# Nanobody variants against S-adenosylmethionine decarboxylase proenzyme

The target is the S-adenosylmethionine decarboxylase proenzyme from Rhodobacterales.

Target sequence: MTLNTAAPHHHTNGLHLLIDLYNGSHLDDTARIEAAFHAIVEACGATLIRCHTHRFAPHGVTGVALLAESHISAHTWPEQGFAAFDVFMCGNTNPHAAIDVIKTYFESDDITVREVPRGR

Starting nanobody, numbered sequentially along the chain: QVQLQESGGGLVQAGGSLRLSCAASGYSISNFIMGWYRQAPGKEREFVAAITELDIAFYADSVKGRFTISRDNAKNTVYLQMNSLKPEDTAVYYCAALDVKSSSGTRYWGQGTQVTVSS

In silico complex, binder last:
């Protein structure tokens, strides 16, 4: 059987989106970042276990959302209007739905996304 | 504790419309992501629609273009307008509330309202 259409990695262990947002607003607002994590979880069909954020002095917020389907993370540079997000999800989820949530919550369309399938 | 009460369910012909309401009490819903989920007999509860505290709406692919979620914070109520109903939409519909200030994913649930779509 030479051309089996069922490739060994058609169902990878997960999809990792590396999302860079530019010209963003509210990037120093921990409550808004946490609300965005909740909205991403709902939009992607994931399951939140717990989320946490930490504010740095003088600038920046880091945060994570622990999911049954892996994680979301964010690190922000409010002084630059820049935020880096990781959306790593496995299972029956739609991680691409995170993109519009991020644009809306941080009020920018200036976003780049790199997709990395994880596992073989 | 937020308490949720759904109403507006019933029997409707395929192609018809219904509007579900979910009245909240105990807390203002202004800081909640409000949602609708449904459960058909023998199936797991599935996501239908949500509206964030910023009034941003999300929909399951199966209902996009047919259902509209909205909220009225002054009435402490969330709505689901369901158009072009199909027999596959038959389910108990549950209102849900998620506090965006919570570090966990715990949701508060209503009692549910039955929607039956006849062919």

All structures and outcomes described here are computed predictions, untested by experiment.

Step 1. The binder receives E53→F + S103→W. E53, in CDR2, rests against target Y105 and hydrogen-bonds to it, while S103, in CDR3, hydrogen-bonds to target R50 and, backbone to backbone, to C51. When modeled, the pair appears to impair binding severely. No reliable complex emerges, possibly because two aromatic rings cannot fill these polar roles. The starting design remains the parent sequence.

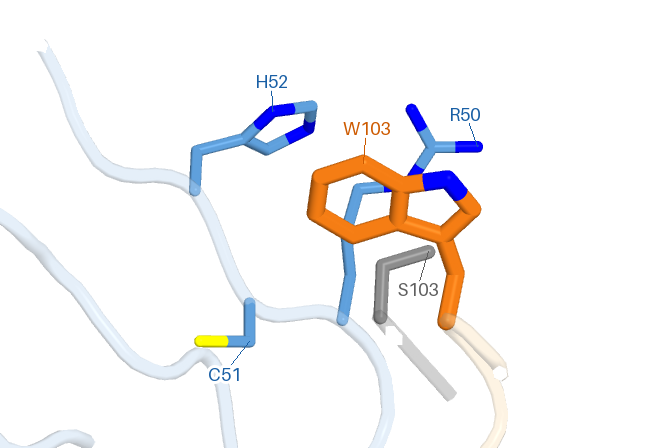
Binder S103→W near target R50, C51 and H52, with the old side chain gray, the new one orange and target residues blue. Each close-up shows one of several predicted models, with close polar atoms joined by dashes; the description keeps to bonds found in a majority of the models.

Step 2. T52→L + L98→H alters a CDR2 threonine hydrogen-bonded to target Y105 and a CDR3 leucine lying against target H38. The prediction is a much less potent binder than the parent sequence. Its placement is uncertain, but losing either the hydroxyl or the nonpolar contact could be responsible.

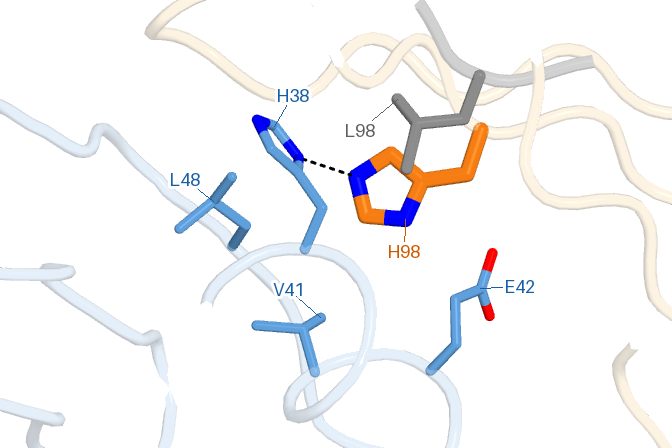
Binder L98→H beside target H38, V41, E42 and L48.

Step 3. In D55→G + S104→T, the CDR2 aspartate has no lasting target contact, and the CDR3 serine grazes target L48 and I49. The predicted result is an improvement, and both edits enter the parent sequence. G55 still lacks a steady partner, binder T104 additionally brushes target R50, and L98 loses its packing against target H38. These small shifts do not clearly explain the gain.

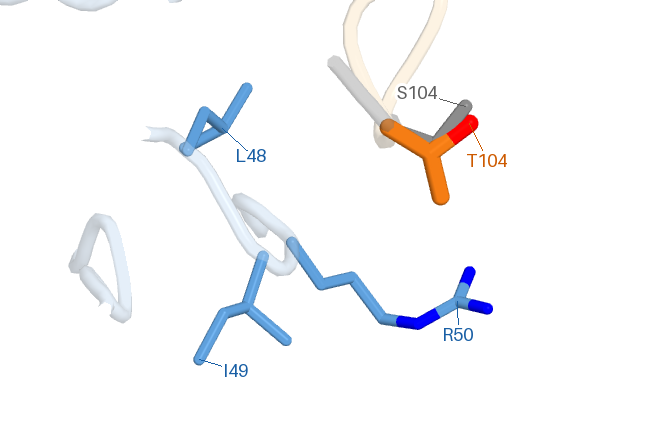
Binder S104→T beside target L48, I49 and R50.

Step 4. F58→W + V100→S replaces two nonpolar residues. F58, in CDR2, lies against target A43 and V101, while V100, in CDR3, meets target A35 and H38 and hydrogen-bonds to the latter through its backbone. The edits greatly weaken predicted binding. No dependable arrangement is found; tryptophan may be too large for its site, or serine too small and polar to replace valine.

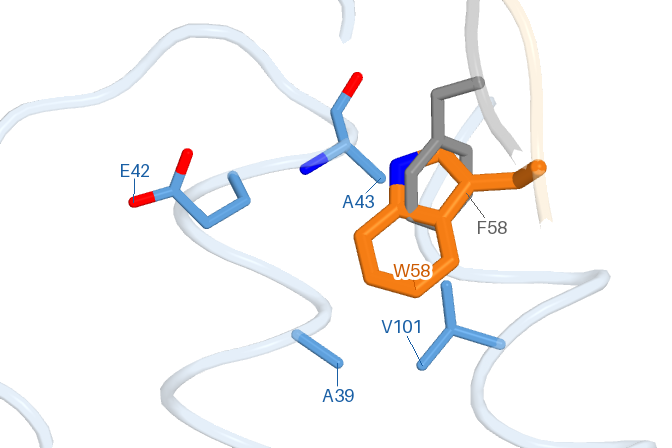
Binder F58→W with target A39, E42, A43 and V101.

Step 5. F58→Y + D99→S adds a hydroxyl to the ring facing target A43 and V101 and removes a CDR3 carboxylate that skims target H38. Computed binding comes out far weaker than for the parent sequence. Both new residues keep the old contacts, and binder I33 gains one with target E42. However, L54 leaves target R32, and V100 loses its backbone bond to target H38. The added hydroxyl may be costly to bury on a nonpolar patch.

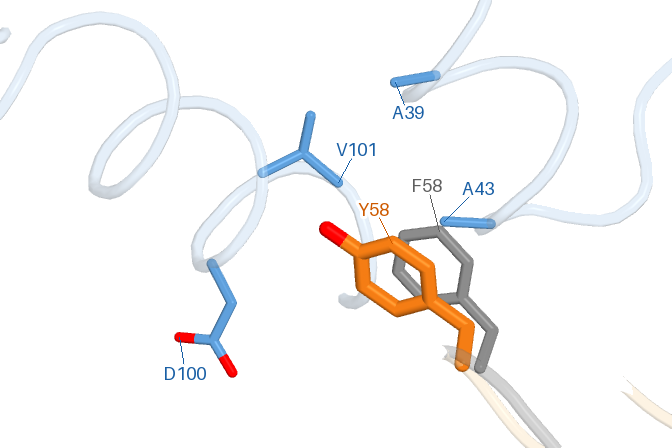
Binder F58→Y with target A39, A43, D100 and V101.

Step 6. F58→Q + G105→R changes the same ring over target A43 and V101, along with a CDR3 glycine lightly touching target H38 and L48. In the model, this combination appears to impair binding greatly. The binder cannot be placed with confidence. Glutamine may be too polar for the patch, and arginine may crowd the loop.

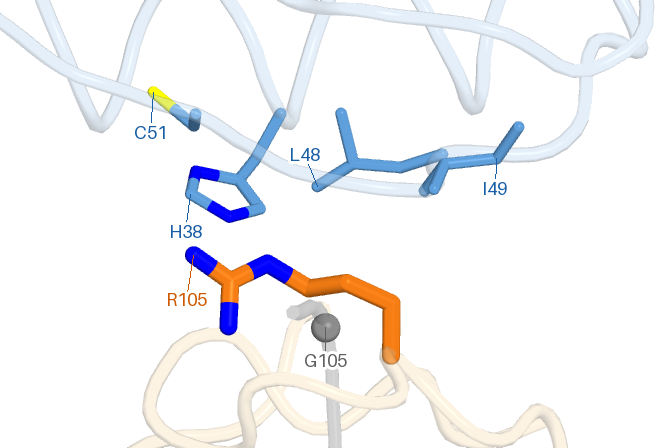
Binder G105→R near target H38, L48, I49 and C51.

Step 7. V100→Y + S102→H enlarges two CDR3 residues with backbone hydrogen bonds to target H38; the valine also contacts target A35. The edits are expected to render the binder far less potent. Y100 still meets target A35 and H38, but both hydrogen bonds disappear, H102 has no stable contact, and L54 parts from target R32. Larger side chains plausibly push the loop backbone out of position.

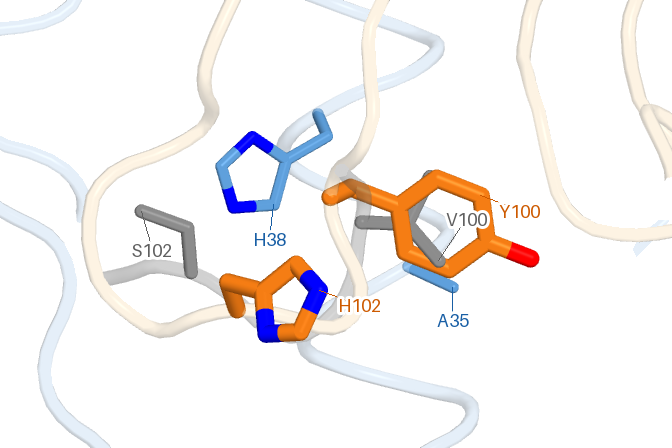
Binder V100→Y + S102→H beside target A35 and H38.

Step 8. K101→R + T104→W changes a CDR3 lysine with no steady partner and the threonine brushing target L48, I49 and R50. In sum, the model indicates an improvement, and both edits join the parent sequence. R101 remains unengaged, whereas W104 lies against target R50. Binder T52 gains a hydrogen bond to target Y105, S103 adds one to the target C51 backbone, and L98 returns to target H38, although V100 loses its bond there. An indole suits arginine's flat, charged group, which may explain the gain, though neither edit is tested alone.

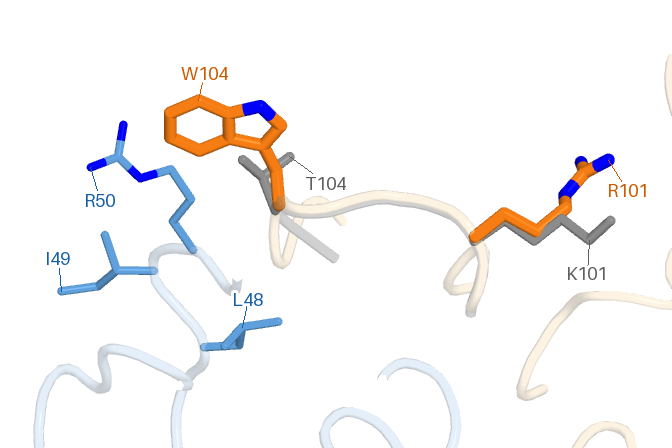
Binder K101→R + T104→W, shown with target L48, I49 and R50.

Step 9. L54→Y + S103→W replaces a CDR2 leucine resting on target Y105 and the serine bonded twice to the target C51 backbone. The pair sharply weakens modeled binding, leaving no trustworthy structure. As in step 1, tryptophan may be too bulky where the two backbones approach closely.

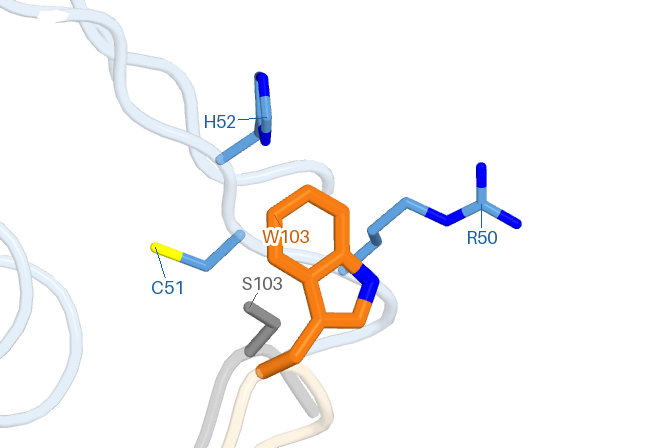
Binder S103→W near target R50, C51 and H52.

Step 10. F58→Y + R107→N edits the ring on target A43 and V101 and the CDR3 arginine that forms a salt bridge with target E42. Predicted binding comes out much weaker than for the parent sequence. The new contacts are uncertain, but neutral asparagine cannot preserve the charge pair, and tyrosine may add its own penalty.

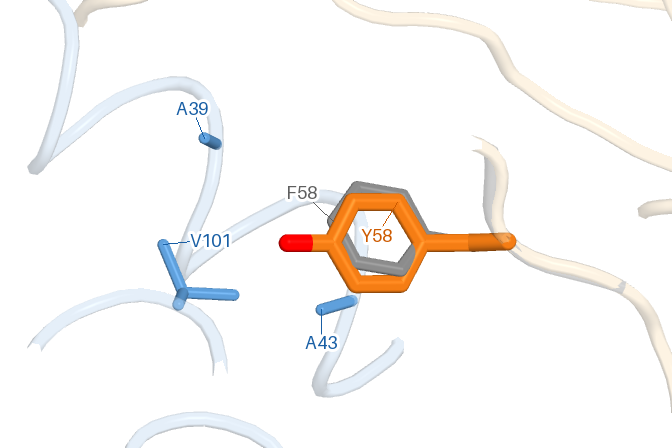
Binder F58→Y, overlaid on the earlier design's pose, with target A39, A43 and V101.

Step 11. F58→Y + R107→L revisits the binder's contacts with target A43, V101 and E42. As modeled, it appears to impair binding heavily. Y58 keeps the ring's contacts and T52 settles against target Y105, but L107 only grazes target E42. The missing salt bridge is a likely cost, although it cannot be separated from the tyrosine, which has now accompanied three large losses.

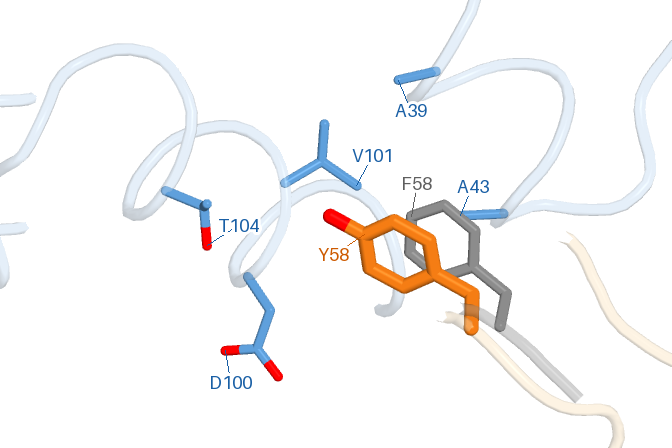
Binder F58→Y with target A39, A43, D100, V101 and T104.

Step 12. E53→I + L54→N reverses the polarity of two neighbors that lean on target Y105, the glutamate also through a hydrogen bond. The computation suggests a far less potent binder, with no well-defined position. Isoleucine cannot supply a side-chain hydrogen bond, and asparagine probably covers the target's ring less well than leucine.

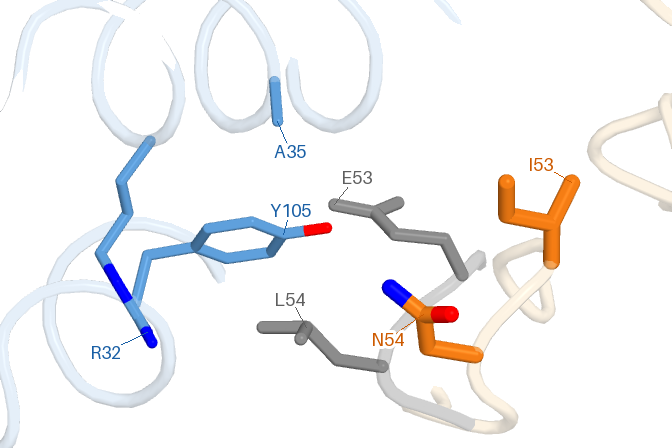
Binder E53→I + L54→N near target R32, A35 and Y105.

Step 13. I56→Q + F58→L replaces the CDR2 isoleucine against target T104 and Y105 and the ring against target A43 and V101. The predicted change is roughly neutral, so the parent sequence stands. Q56 contacts target V101 and T104 and hydrogen-bonds to target T104 and the D100 backbone. L58 meets target E42 and A43, and T52 adds packing against target Y105. Position 58 therefore seems not to require a ring, although the new hydrogen bonds could be masking a loss.

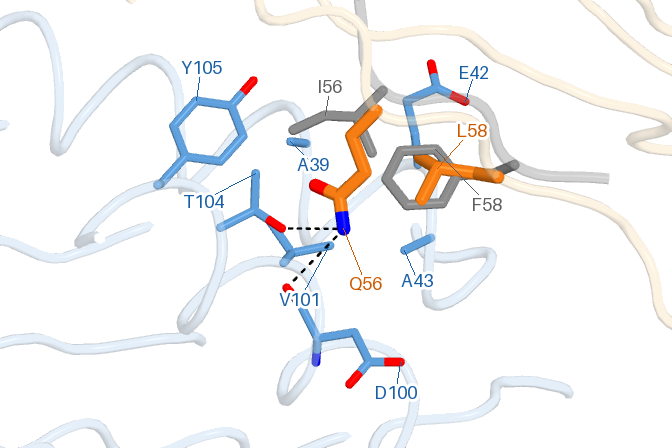
Binder I56→Q + F58→L with target E42, A43, D100, V101 and T104.

Step 14. W104→Y + G105→L alters the indole on target R50 and the glycine now skimming target L48 and I49. The pair has little effect on predicted binding and is not retained. Y104 both contacts and hydrogen-bonds to target R50, L105 rests on target L48, and L98 reaches target E42. Losses may offset these gains: binder A50 leaves target E42, T52 loses its bond to target Y105, and S103 loses one to target C51.

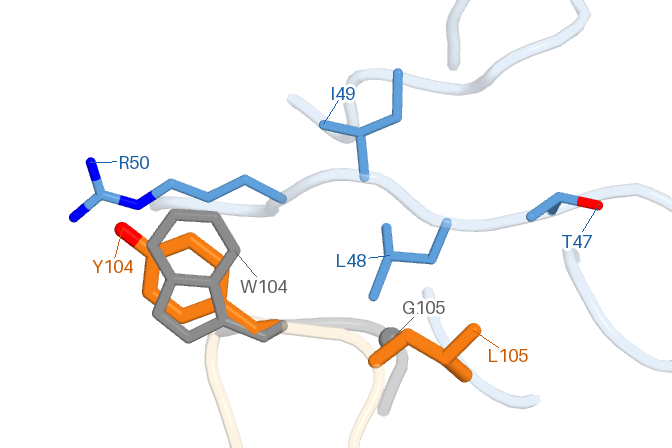
Binder W104→Y + G105→L beside target T47, L48, I49 and R50.

Step 15. L98→T + G105→I shortens the leucine against target H38 and enlarges the glycine near target L48 and I49. Modeled binding comes out weaker than for the parent sequence. I105 lies against target L48, but T98 scarcely reaches target H38. Since leucine is tolerated at binder position 105 in step 14, the thinner contact at 98 seems the likelier cause, though isoleucine's branching could also strain the loop.

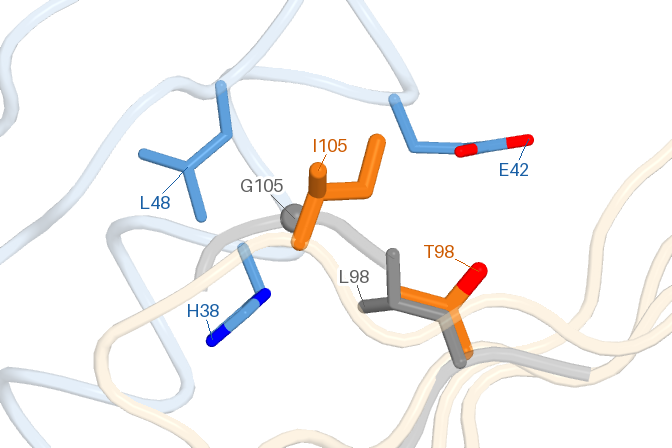
Binder L98→T + G105→I with target H38, E42 and L48.

Step 16. I33→D + E53→V exchanges the CDR1 isoleucine covering target H38 and A39 and the glutamate bonded to target Y105. Once modeled, the edits appear to impair binding severely, and no credible complex results. Aspartate would bring negative charge near target E42, while valine would forfeit glutamate's hydrogen bond; either could contribute.

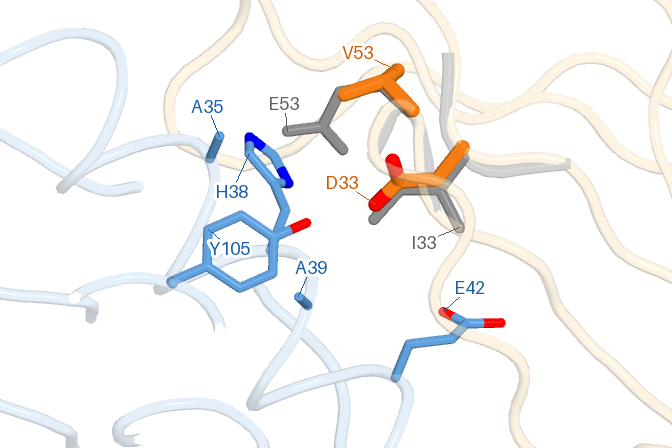
Binder I33→D + E53→V, overlaid on the earlier design's pose, with target A35, H38, A39, E42 and Y105.

Step 17. E53→F + G105→Y puts rings in place of the glutamate bonded to target Y105 and the glycine beside target L48 and I49. This is predicted to leave the binder much less potent, and its orientation is unresolved. Every nonpolar replacement of E53 has accompanied a large loss, suggesting that its polar contact matters, though a second edit is always present.

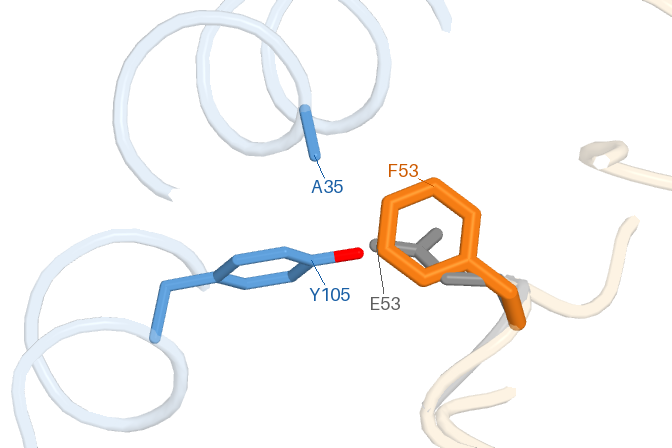
Binder E53→F, overlaid on the earlier design's pose, with target A35 and Y105.

Step 18. L54→I + I56→L swaps two CDR2 residues for their isomers. Both touch target Y105, and I56 also touches target T104. The computed outcome is an improvement, and both edits are kept. I54 spans target R32 and Y105, L56 shifts onto target V101 and T104, and binder A50 leaves target E42. With size and polarity essentially unchanged, the new branching probably fits the target's helices better.

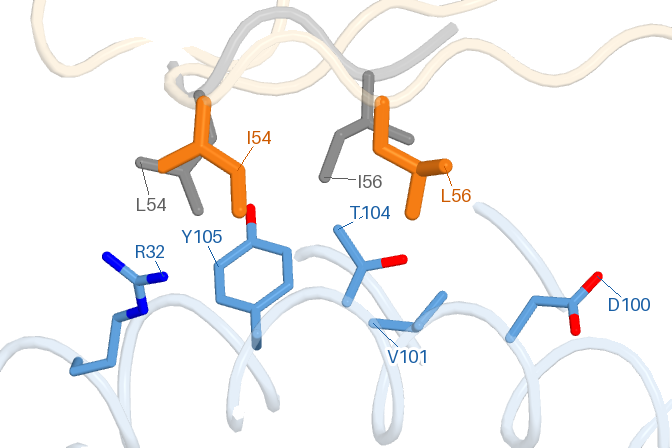
Binder L54→I + I56→L with target R32, D100, V101, T104 and Y105.

The best design of the series carries L54→I + D55→G + I56→L + K101→R + S104→W, accumulated in steps 3, 8 and 18. It is predicted to bind far better than the starting design, and its interface is modeled with confidence.

Final sequence: QVQLQESGGGLVQAGGSLRLSCAASGYSISNFIMGWYRQAPGKEREFVAAITEIGLAFYADSVKGRFTISRDNAKNTVYLQMNSLKPEDTAVYYCAALDVRSSWGTRYWGQGTQVTVSS

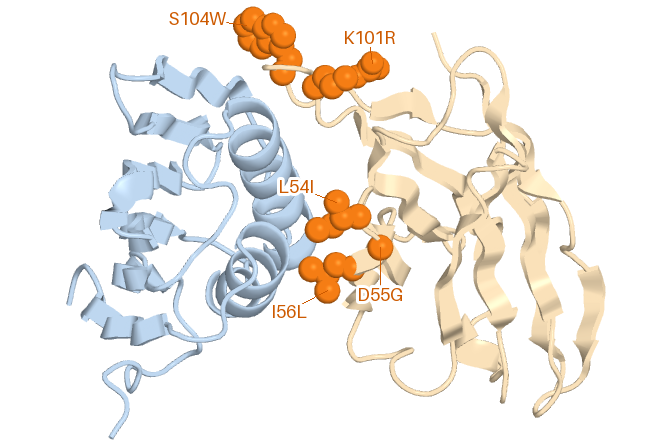
The final complex, with the target pale blue, the binder pale orange and side chains that differ from the start as orange spheres.

The predictions favor moderately sized nonpolar side chains against the target's helices: binder I33, L98 and V100 around target H38, I54 on target R32 and Y105, L56 on target V101 and T104, and F58, or possibly leucine, by target A43. They also favor an aromatic residue at binder position 104, against target R50.

The preferred designs keep their polar anchors as well. Binder T52 and E53 hydrogen-bond to target Y105, framework Y37 and the positively charged R107 engage target E42, and the small S102 and S103 make backbone hydrogen bonds to target H38 and C51, respectively.

Because the edits come in pairs, individual preferences remain inferences. Within that limit, the predictions disfavor a charge at binder position 33, nonpolar replacements at 52 or 53, tyrosine or asparagine at 54, larger or more polar residues at 58, polar residues at 98 or 100, bulk at 102 or 103, and loss of the charge at 107.